The target is a ricin B lectin domain-containing protein from Actinomycetes.

Target sequence: MVTATVGTGLASAPATAAAPSAETPSGFVAEPADVTAQSVQLRNRATHRCLEQSYGGATGHVFTAPCHGGTSQTWTWVGGGDFKSLRNLWSQECLDGTSATGRVYTLSCNNGGYQWWKMYANGQIGQYQSGHKLDSNWEGSVYLSPGNTGDYQKWF

Starting nanobody (VHH), numbered sequentially along the chain: QVQLQESGGGLVQAGSSLRLACAATGSSISDLVMGWYRQAPGKQRGMVAIILIRGITVYADSVKGRFTISRDNAKNTVYLQMNSLKPEDTATYYCHAELYPRGGIPRSPDIYWGQGTQVTVSS

Backbone model:
Amino acid sequence: MVTATVGTGLASAPATAAAPSAETPSGFVAEPADVTAQSVQLRNRATHRCLEQSYGGATGHVFTAPCHGGTSQTWTWVGGGDFKSLRNLWSQECLDGTSATGRVYTLSCNNGGYQWWKMYANGQIGQYQSGHKLDSNWEGSVYLSPGNTGDYQKWF
Amino acid sequence: QVQLQESGGGLVQAGSSLRLACAATGSSISDLVMGWYRQAPGKQRGMVAIILIRGITVYADSVKGRFTISRDNAKNTVYLQMNSLKPEDTATYYCHAELYPRGGIPRSPDIYWGQGTQVTVSS
């Protein structure tokens, strides 16, 4: 992650929480111009938890958890269009979702519309294929929902 | 419990090279994401270089082409070769490790840090 606006001077050592990001100079223009070099944490505006991937069964498990600055919470916007893939640094897999069930997970990157996402000015992250928005809750679940006005569908 | 010990820091002139080493105990580095972060006075700790379990490397833009991360599984040690050093590379360099449990309920990794080694680059 290029140092983040909301960076807190963190270390993940026991005395201080995870190391993130407060170095900002080149990193705090939060726009999606060139995502091939851009790595970010995605924090939920309502819960302040970070989007994260871990191991799963046939697909990668996606959830939110307290932000720790590690590679499992680091996502890279990939591609040159308005909608881009979100690739997890740790797994190198891409964020994917099935709007019919609302499930969100990761899979091998396939450059398809189920793996294309756009972050809007209001903070929502929408999936190309469905138009639904990435959503979360205090339990850490991540899912796709129709757009609404709540902060649980907004990220920063 | 993973423990990390850095070595190899020092005071050098601009244009010089240094090689940092991070020896790990408590886990094989073949099971860890390993990397280097650095922190200069008054700044937040920032990523310098990461090597993933499968060997993929990622570098901060400011060090690409000058720094190389590598690992030696037999010595359980990760290295940072720093070439063409500049005064702006002056910082405390911290070894970083991430342990991802497999199986069971999916969860966040355990994060570990070394104590840091000072690199000072004079002009």
């Amino acid at each position: 992650m290029v140092t983040a606006t909301v960076g807190t001077g963190l270390a993940s050592a026991p005395a201080t929480a995870a190391a993130p990001s407060a170095e900002t100079p080149s990193g705090f223009v939060a726009e999606p111009a060139d995502v091939t070099a851009q790595s970010v944490q995605l924090r939920n505006r309502a819960t302040h938890r970070c989007l994260e991937q871990s191991y799963g069964g046939a697909t990668g498990h996606v959830f939110t958890a307290p932000c720790h600055g590690g590679t499992s919470q680091t996502w890279t916007w990939v591609g040159g269009g308005d909608f881009k893939s979100l690739r997890n640094l740790w797994s190198q897999e891409c964020l994917d979702g099935t709007s019919a069930t609302g499930r969100v997970y990761t899979l091998s990157c396939n450059n398809g519309g189920y793996q294309w996402w756009k972050m809007y000015a209001n903070g929502q992250i929408g999936q190309y294929q469905s138009g639904h928005k990435l959503d979360s809750n205090w339990e850490g679940s991540v899912y796709l929902s129709p757009g609404n006005t709540g902060d649980y569908q907004k990220w920063f | 419990q993973v423990q990390l010990q850095e070595s190899g820091g020092g005071l050098v002139q601009a244009g010089s090279s240094l090689r940092l080493a991070c020896a790990a105990t408590g886990s094989s580095i073949s099971d860890l994401v390993m990397g280097w972060y650095r922190q200069a006075p008054g700044k937040q700790r920032g990523m310098v270089a990461i090597i993933l379990i499968r060997g993929i490397t990622v570098y901060a833009d400011s060090v690409k082409g000058r720094f190389t991360i590598s690992r030696d599984n037999a010595k359980n040690t990760v290295y940072l070769q720093m070439n063409s050093l500049k005064p702006e590379d002056t910082a405390t360099y911290y070894c970083h490790a991430e342990l991802y449990p497999r199986g069971g309920i999916p969860r966040s990794p355990d994060i570990y840090w070394g104590q840091g080694t000072q690199v000072t680059v004079s002009s």

All structures and binding outcomes described here are computed predictions, not measurements.

The first trial makes Leu52→His in the binder's CDR2, where the leucine rests against target Gln92. After this replacement, the binder is predicted to lose affinity relative to the starting design. The pose shifts: His52 lies against target Trp90 and hydrogen-bonds to its backbone, and binder Met47 reaches target Leu89. The added contacts do not explain the loss, though partly burying a more polar side chain may cost more than the bond repays. The starting design remains the current lead.

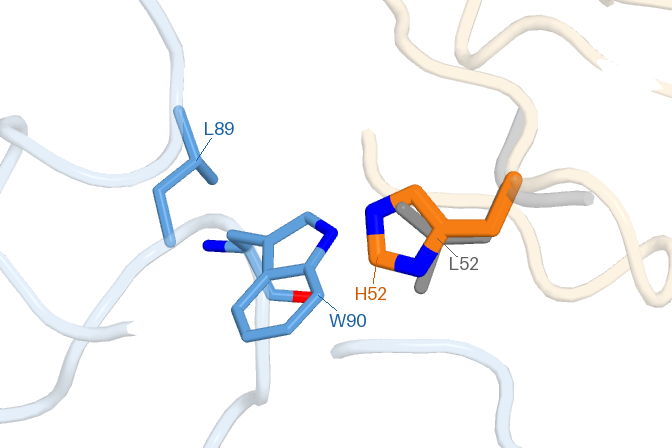
Leu52→His near target Leu89 and Trp90, with the old binder laid onto the new pose, the old side chain in gray, the new one in orange and target residues in blue. In every panel, a dashed line is a polar contact in that particular model; only those that persist from model to model count as bonds in the text.

Tyr100→Asp + Ser108→Gln changes two CDR3 residues. Tyr100 hydrogen-bonds to target Thr71 and the backbone of Ser72 while packing against Ser72 and Trp90, and Ser108 hydrogen-bonds to target Glu52. The predicted verdict on binding is much worsened. The variant has no reliable pose, so its contacts cannot be read. Losing the ring and lengthening the small serine are both plausible causes, and this trial cannot separate them.

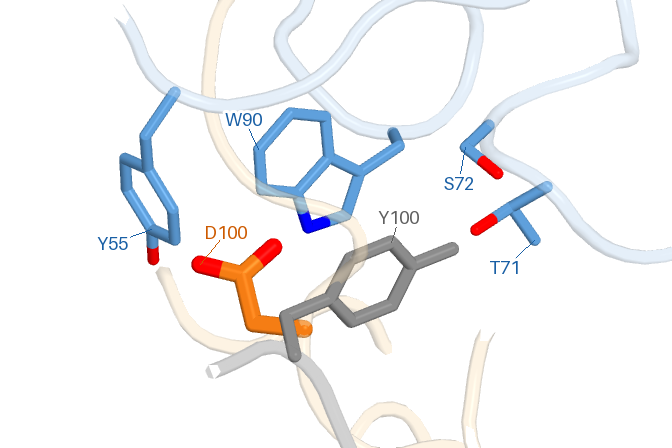
Tyr100→Asp, laid onto the earlier pose, with target Tyr55, Thr71, Ser72 and Trp90.

Glu98→Asp shortens a CDR3 side chain that lies against target Gly70 and Thr71 and hydrogen-bonds to both the backbone and side chain of Thr71. If this replacement is made, binding is likely to be poorer. Asp98 keeps the hydrogen bonds but loses the packing. The pose moves, bringing binder Ile50 onto target Leu89 and letting binder Asp61 bond to target Gln38. Glutamate's extra methylene probably lets the carboxylate reach Thr71 without pulling the binder out of place.

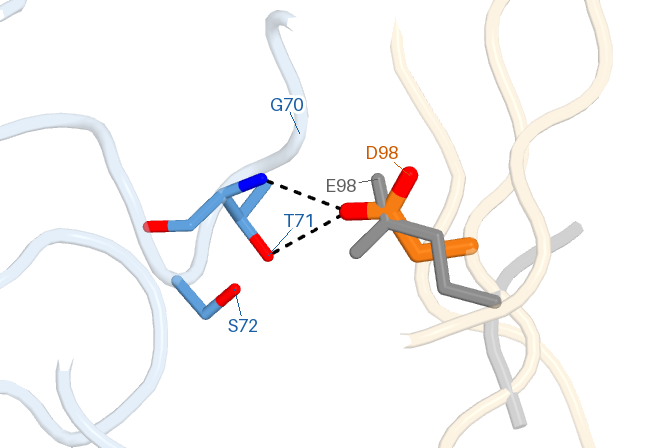
Glu98→Asp beside target Gly70, Thr71 and Ser72.

In Val33→Ile + Leu52→Lys, the CDR1 valine only grazes target Thr71 and Trp90, while the CDR2 leucine contacts target Gln92. Relative to the current lead, the pair makes the modelled interaction weaker. The binder adopts a different pose, with Lys52 hydrogen-bonding to the backbone of target Leu89 and Trp90 and Ile33 still at the margin. Again a polar residue at binder position 52 finds a bonding partner without a net benefit, although the added bulk at 33 may share the blame.

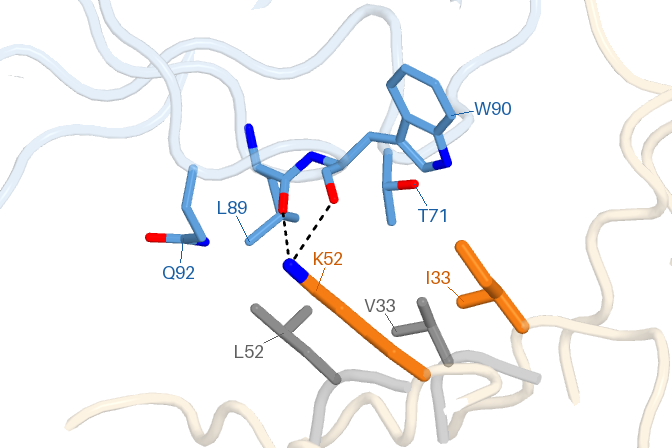
Val33→Ile + Leu52→Lys with target Thr71, Leu89, Trp90 and Gln92.

Tyr100→Val + Pro106→Asp replaces the CDR3 tyrosine that engages target Thr71, Ser72 and Trp90, along with a proline in the same loop that sits on target His61. The takeaway is that predicted binding deteriorates. In a different pose, Val100 touches target Tyr55 and Trp90, and Asp106 lies against target Phe63. Valine cannot supply the tyrosine's side-chain hydrogen bonds, and a carboxylate is a poor match for a nonpolar ring, so either replacement could be responsible.

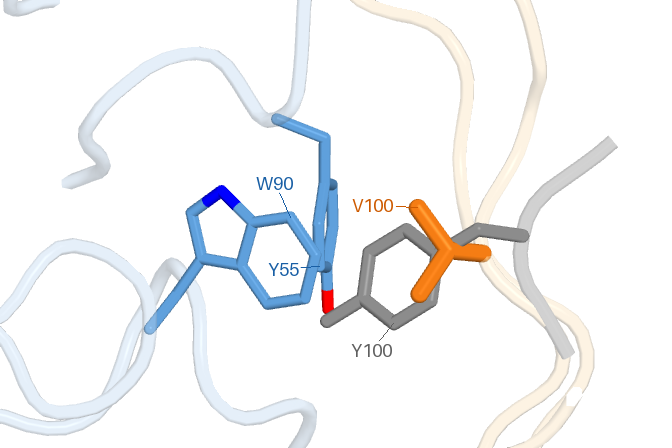
Tyr100→Val with target Tyr55 and Trp90, the old binder superposed on the new pose.

Arg54→Pro replaces a CDR2 arginine that hydrogen-bonds to the backbone of target Ser91. After this replacement, the binder is expected to gain affinity over the current lead. Pro54 makes no lasting contact with the target, but the pose shifts and the binder's framework residue Met47 settles against target Val35 and Leu89. The benefit therefore looks indirect: giving up the arginine may let the binder seat itself differently. This variant becomes the current lead.

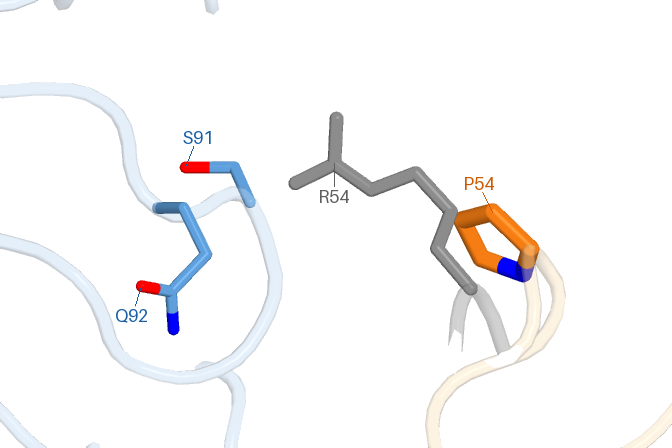
Arg54→Pro near target Ser91 and Gln92.

Ile50→Val trims a CDR2 side chain that leans on target Thr71. The computed verdict on binding is steady. Val50 still reaches Thr71, although binder Met47 leaves target Val35 and Leu89. A smaller branched hydrophobic residue seems sufficient here, and the Met47 contacts appear to be dispensable. The current lead keeps Ile50.

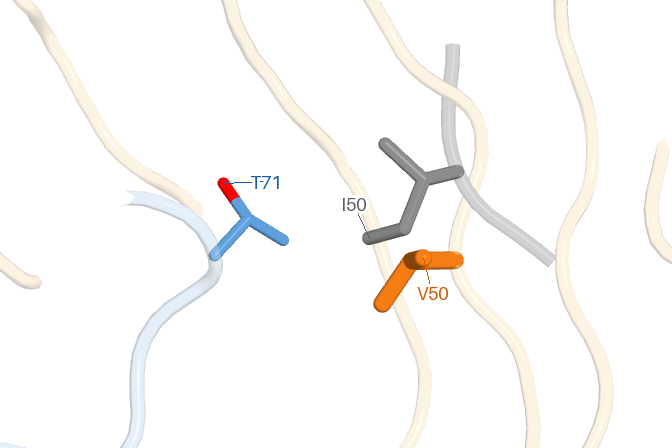
Ile50→Val beside target Thr71.

Arg107→Tyr alters a CDR3 residue that only brushes target Ser54 and Phe63. With this replacement, binding is likely to be poorer. The tyrosine is just as loosely engaged with those residues, while the pose shifts and binder Met47 loses target Val35 and Leu89. The contacts do not explain the result well, since the previous trial loses the same Met47 packing at no evident cost.

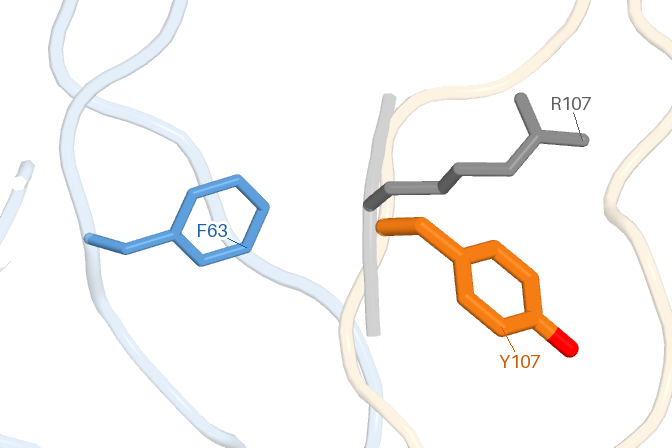
Arg107→Tyr near target Phe63, the old binder superposed on the new pose.

Leu52→Gly + Tyr59→Asp acts on CDR2. In the current lead, Leu52 rests on target Trp90 and Tyr59 lightly touches target Val35. Relative to that design, the pair makes the predicted interaction far weaker. Neither new residue holds a steady contact, and in the shifted pose binder Met47 parts from target Val35 and binder Val58 from target Leu89. Stripping hydrophobic cover from Leu89 and Trp90 is a likely cause, but the effect cannot be assigned to one replacement.

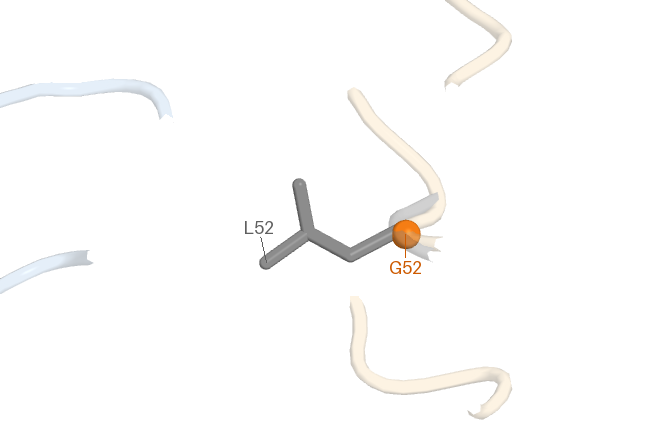
Leu52→Gly with the old binder superposed on the new pose and no target residue near enough to draw.

Glu98→Leu replaces the CDR3 glutamate that packs against target Gly70 and Thr71 and hydrogen-bonds to the latter. The takeaway here is that modelled binding deteriorates sharply. No dependable pose emerges. Leucine's side chain cannot accept hydrogen bonds, and the milder loss with aspartate suggests that the carboxylate matters most at this position, with its reach refining the fit.

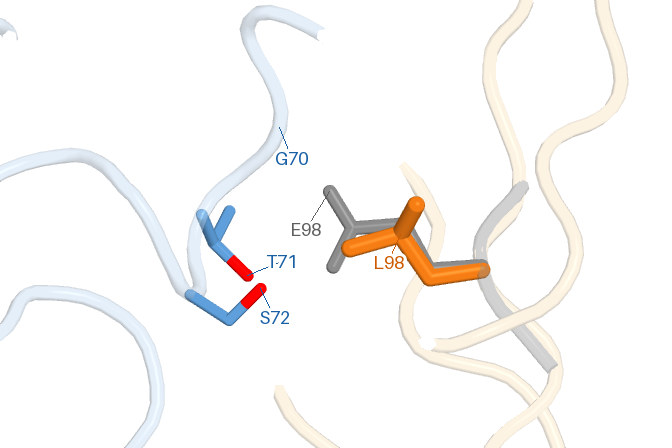
Glu98→Leu, laid onto the earlier pose, with target Gly70, Thr71 and Ser72.

Pro109→Lys changes the CDR3 proline that lies against target His68. After this replacement, the binder shows a large predicted loss in affinity relative to the current lead. Lys109 finds no stable partner and the pose shifts. Binder Pro106 leaves target His61, binder Ser108 loses its bond to target Glu52, and binder Met47 leaves target Val35, while binder Asp61 picks up target Gln38. The proline probably both supplies a compact packing surface and holds the neighbouring loop in shape.

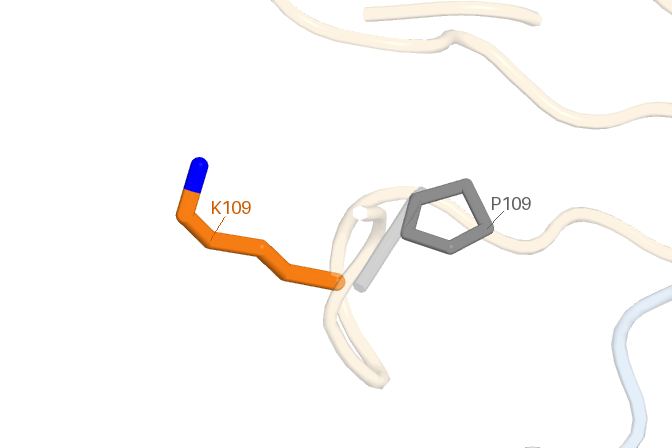
Pro109→Lys with the old binder superposed on the new pose and no target residue within drawing range.

Ser108→Met replaces the CDR3 serine that hydrogen-bonds to target Glu52. The predicted verdict on binding is greatly worsened. The binder cannot be placed on the target with confidence. Methionine lacks the hydroxyl and needs more room, so the site appears to call for a small hydrogen-bond donor. That reading also fits the earlier pair containing Gln108, whose side chain can donate a bond but is much longer.

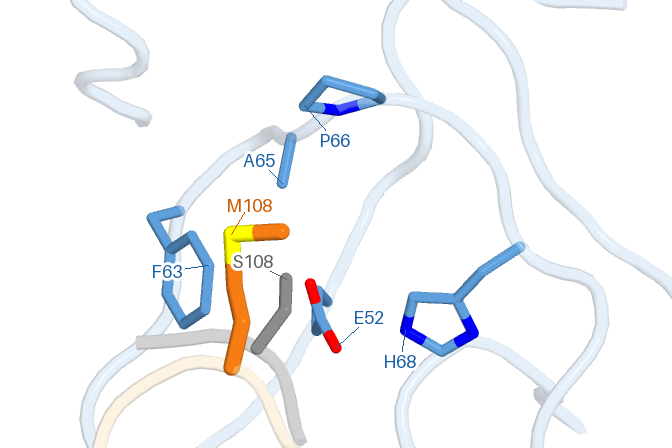
Ser108→Met, laid onto the earlier pose, with target Glu52, Phe63, Ala65, Pro66 and His68.

Tyr100→Leu changes the CDR3 tyrosine alone, which in the current lead hydrogen-bonds to target Thr71 and packs against Ser72 and Trp90. If this replacement is made, binding is likely to be far poorer. The pose shifts, Leu100 meets target Tyr55 in place of those partners, and binder Met47 loses target Val35. Hydrophobicity alone seems inadequate here, perhaps because a branched aliphatic side chain offers neither a flat face nor a polar group.

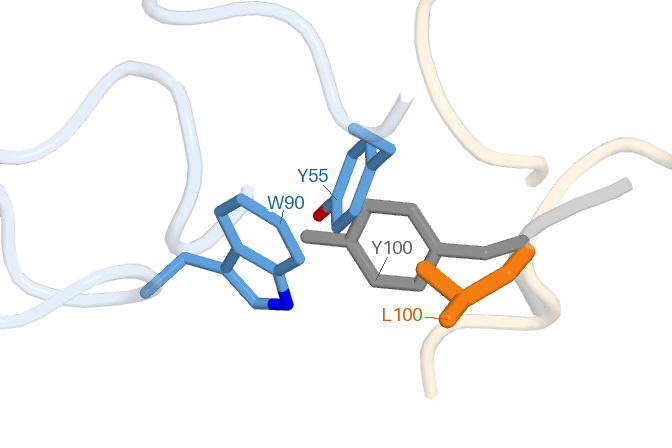
Tyr100→Leu with target Tyr55 and Trp90, the old binder superposed on the new pose.

Tyr100→His replaces the same tyrosine, with its contacts to target Thr71, Ser72 and Trp90. Relative to the current lead, this makes the computed interaction stronger. His100 both packs against target Trp90 and hydrogen-bonds to it, and binder Pro101 comes to rest on target Tyr55. Unlike aspartate, valine or leucine, histidine preserves an aromatic ring with hydrogen-bonding ability, and its smaller size may let the loop sit closer. The current lead now carries Pro54 and His100.

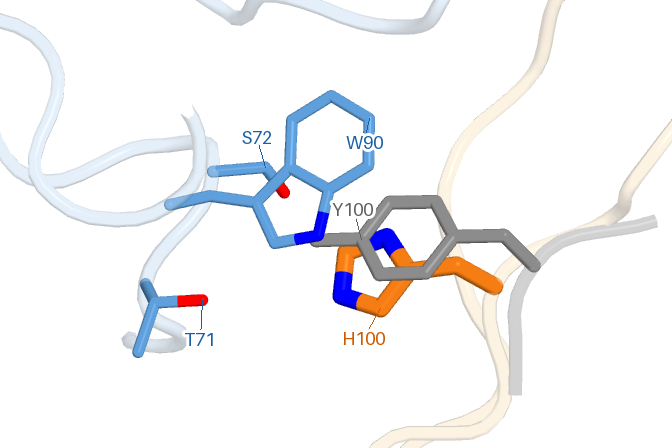
Tyr100→His with target Thr71, Ser72 and Trp90.

Pro54→Lys + Ile105→Thr involves a CDR2 proline with no steady target contact and a CDR3 isoleucine that skims target Tyr55. The takeaway is that predicted binding holds steady. Lys54 stays free of the target, and Thr105 is as marginal as the isoleucine. Binder Tyr59 loses a backbone hydrogen bond with target Val35, and binder Lys64 a salt bridge with target Asp34, but binder Asp61 also escapes the like charge of that aspartate. These changes may roughly cancel. The tolerance of lysine suggests that the earlier gain at position 54 is not simply due to proline's rigidity or to removing a positive charge. Neither replacement is carried forward.

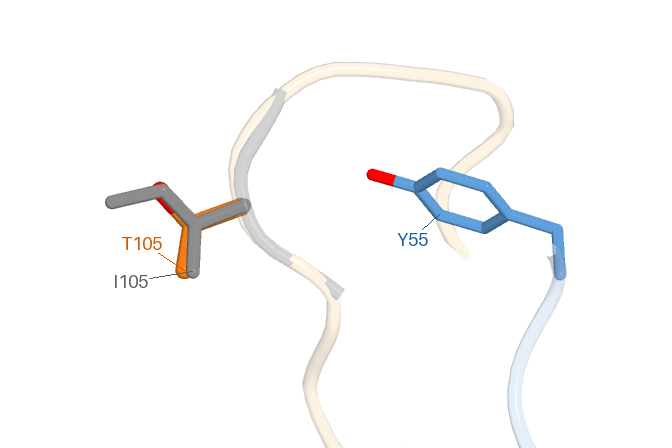
Ile105→Thr beside target Tyr55.

Ile53→Pro + Pro106→Gly combines a CDR2 position that has no lasting target contact with the CDR3 proline, which now packs against target Tyr55 and His61. After these replacements, the binder is predicted to gain affinity over the current lead. Pro53 remains out of contact, while Gly106 hydrogen-bonds through its backbone to target Ser54. As the pose shifts, binder Ile105 settles on target Gly56 and His61, and binder Ile50 reaches target Leu89. Binder Tyr37 gives up a bond to the backbone of target Gly69, and binder Met47 leaves target Val35 and Leu89. Glycine's flexibility may let CDR3 follow the target surface more closely, though Pro53 could contribute by shaping CDR2. Both replacements pass into the current lead.

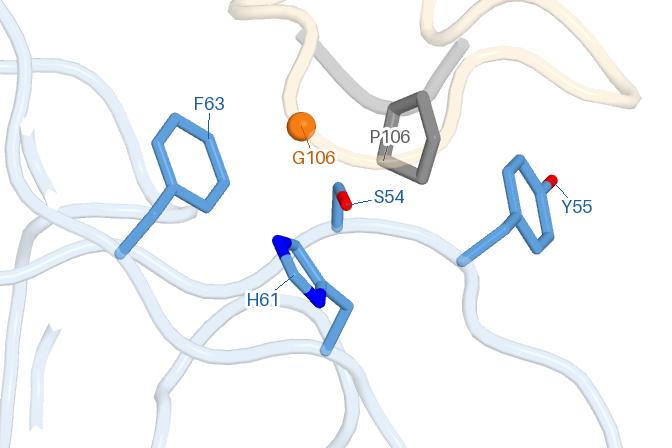
Pro106→Gly with target Ser54, Tyr55, His61 and Phe63.

Pro101→Ile changes a CDR3 residue that now makes only glancing contact with target Tyr55. The modelled verdict on binding is steady. The pose shifts, but Ile101 likewise just grazes Tyr55, which suggests that this position lies at the rim of the interface and contributes little. The current lead keeps Pro101.

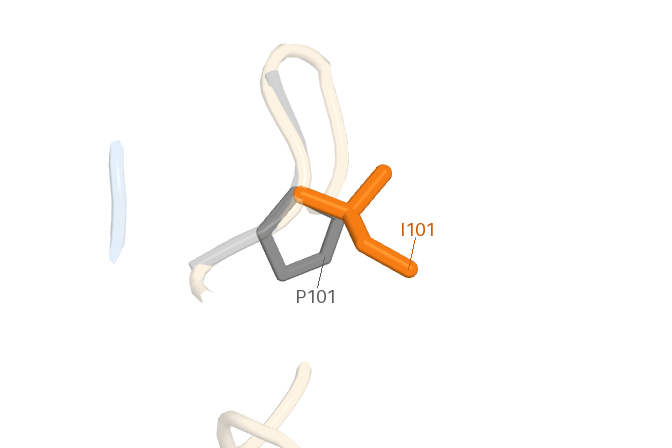
Pro101→Ile, with no target residue close enough to be shown.

The best design overall carries Ile53→Pro + Arg54→Pro + Tyr100→His + Pro106→Gly. It is predicted to bind far better than the starting nanobody, and its interface is modelled with confidence.

Final sequence: QVQLQESGGGLVQAGSSLRLACAATGSSISDLVMGWYRQAPGKQRGMVAIILPPGITVYADSVKGRFTISRDNAKNTVYLQMNSLKPEDTATYYCHAELHPRGGIGRSPDIYWGQGTQVTVSS

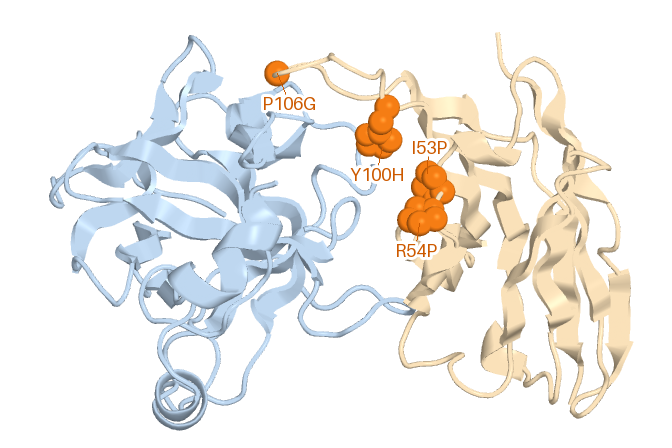
The whole final complex, with the target in pale blue, the binder in pale orange and the side chains that differ from the start as orange spheres.

Against this target, the predictions favor an interface carried mainly by CDR3. They call for a glutamate at binder position 98 to reach target Thr71, and a polar aromatic ring at 100, preferably histidine, against target Trp90. Further along the loop, they favor a small hydrogen-bond donor such as serine at 108 for target Glu52, and proline at 109 against target His68, which binder Ile111 also covers. Glycine at 106, tested only together with Pro53, offers its backbone to target Ser54 while binder Ile105 meets target Gly56 and His61.

In CDR2, the predictions favor hydrophobic side chains: binder Ile50 on target Thr71 and Leu89, binder Leu52 on target Trp90, and binder Val58 on target Leu89. There is some latitude at binder positions 50, 54 and 101. The replacements to avoid are a shorter or nonpolar residue at 98, an aliphatic one at 100, a long one at 108, lysine at 109, tyrosine at 107, and probably a polar residue or glycine at 52. A new hydrogen bond alone is a poor guide to predicted affinity, particularly when it comes at the price of existing packing.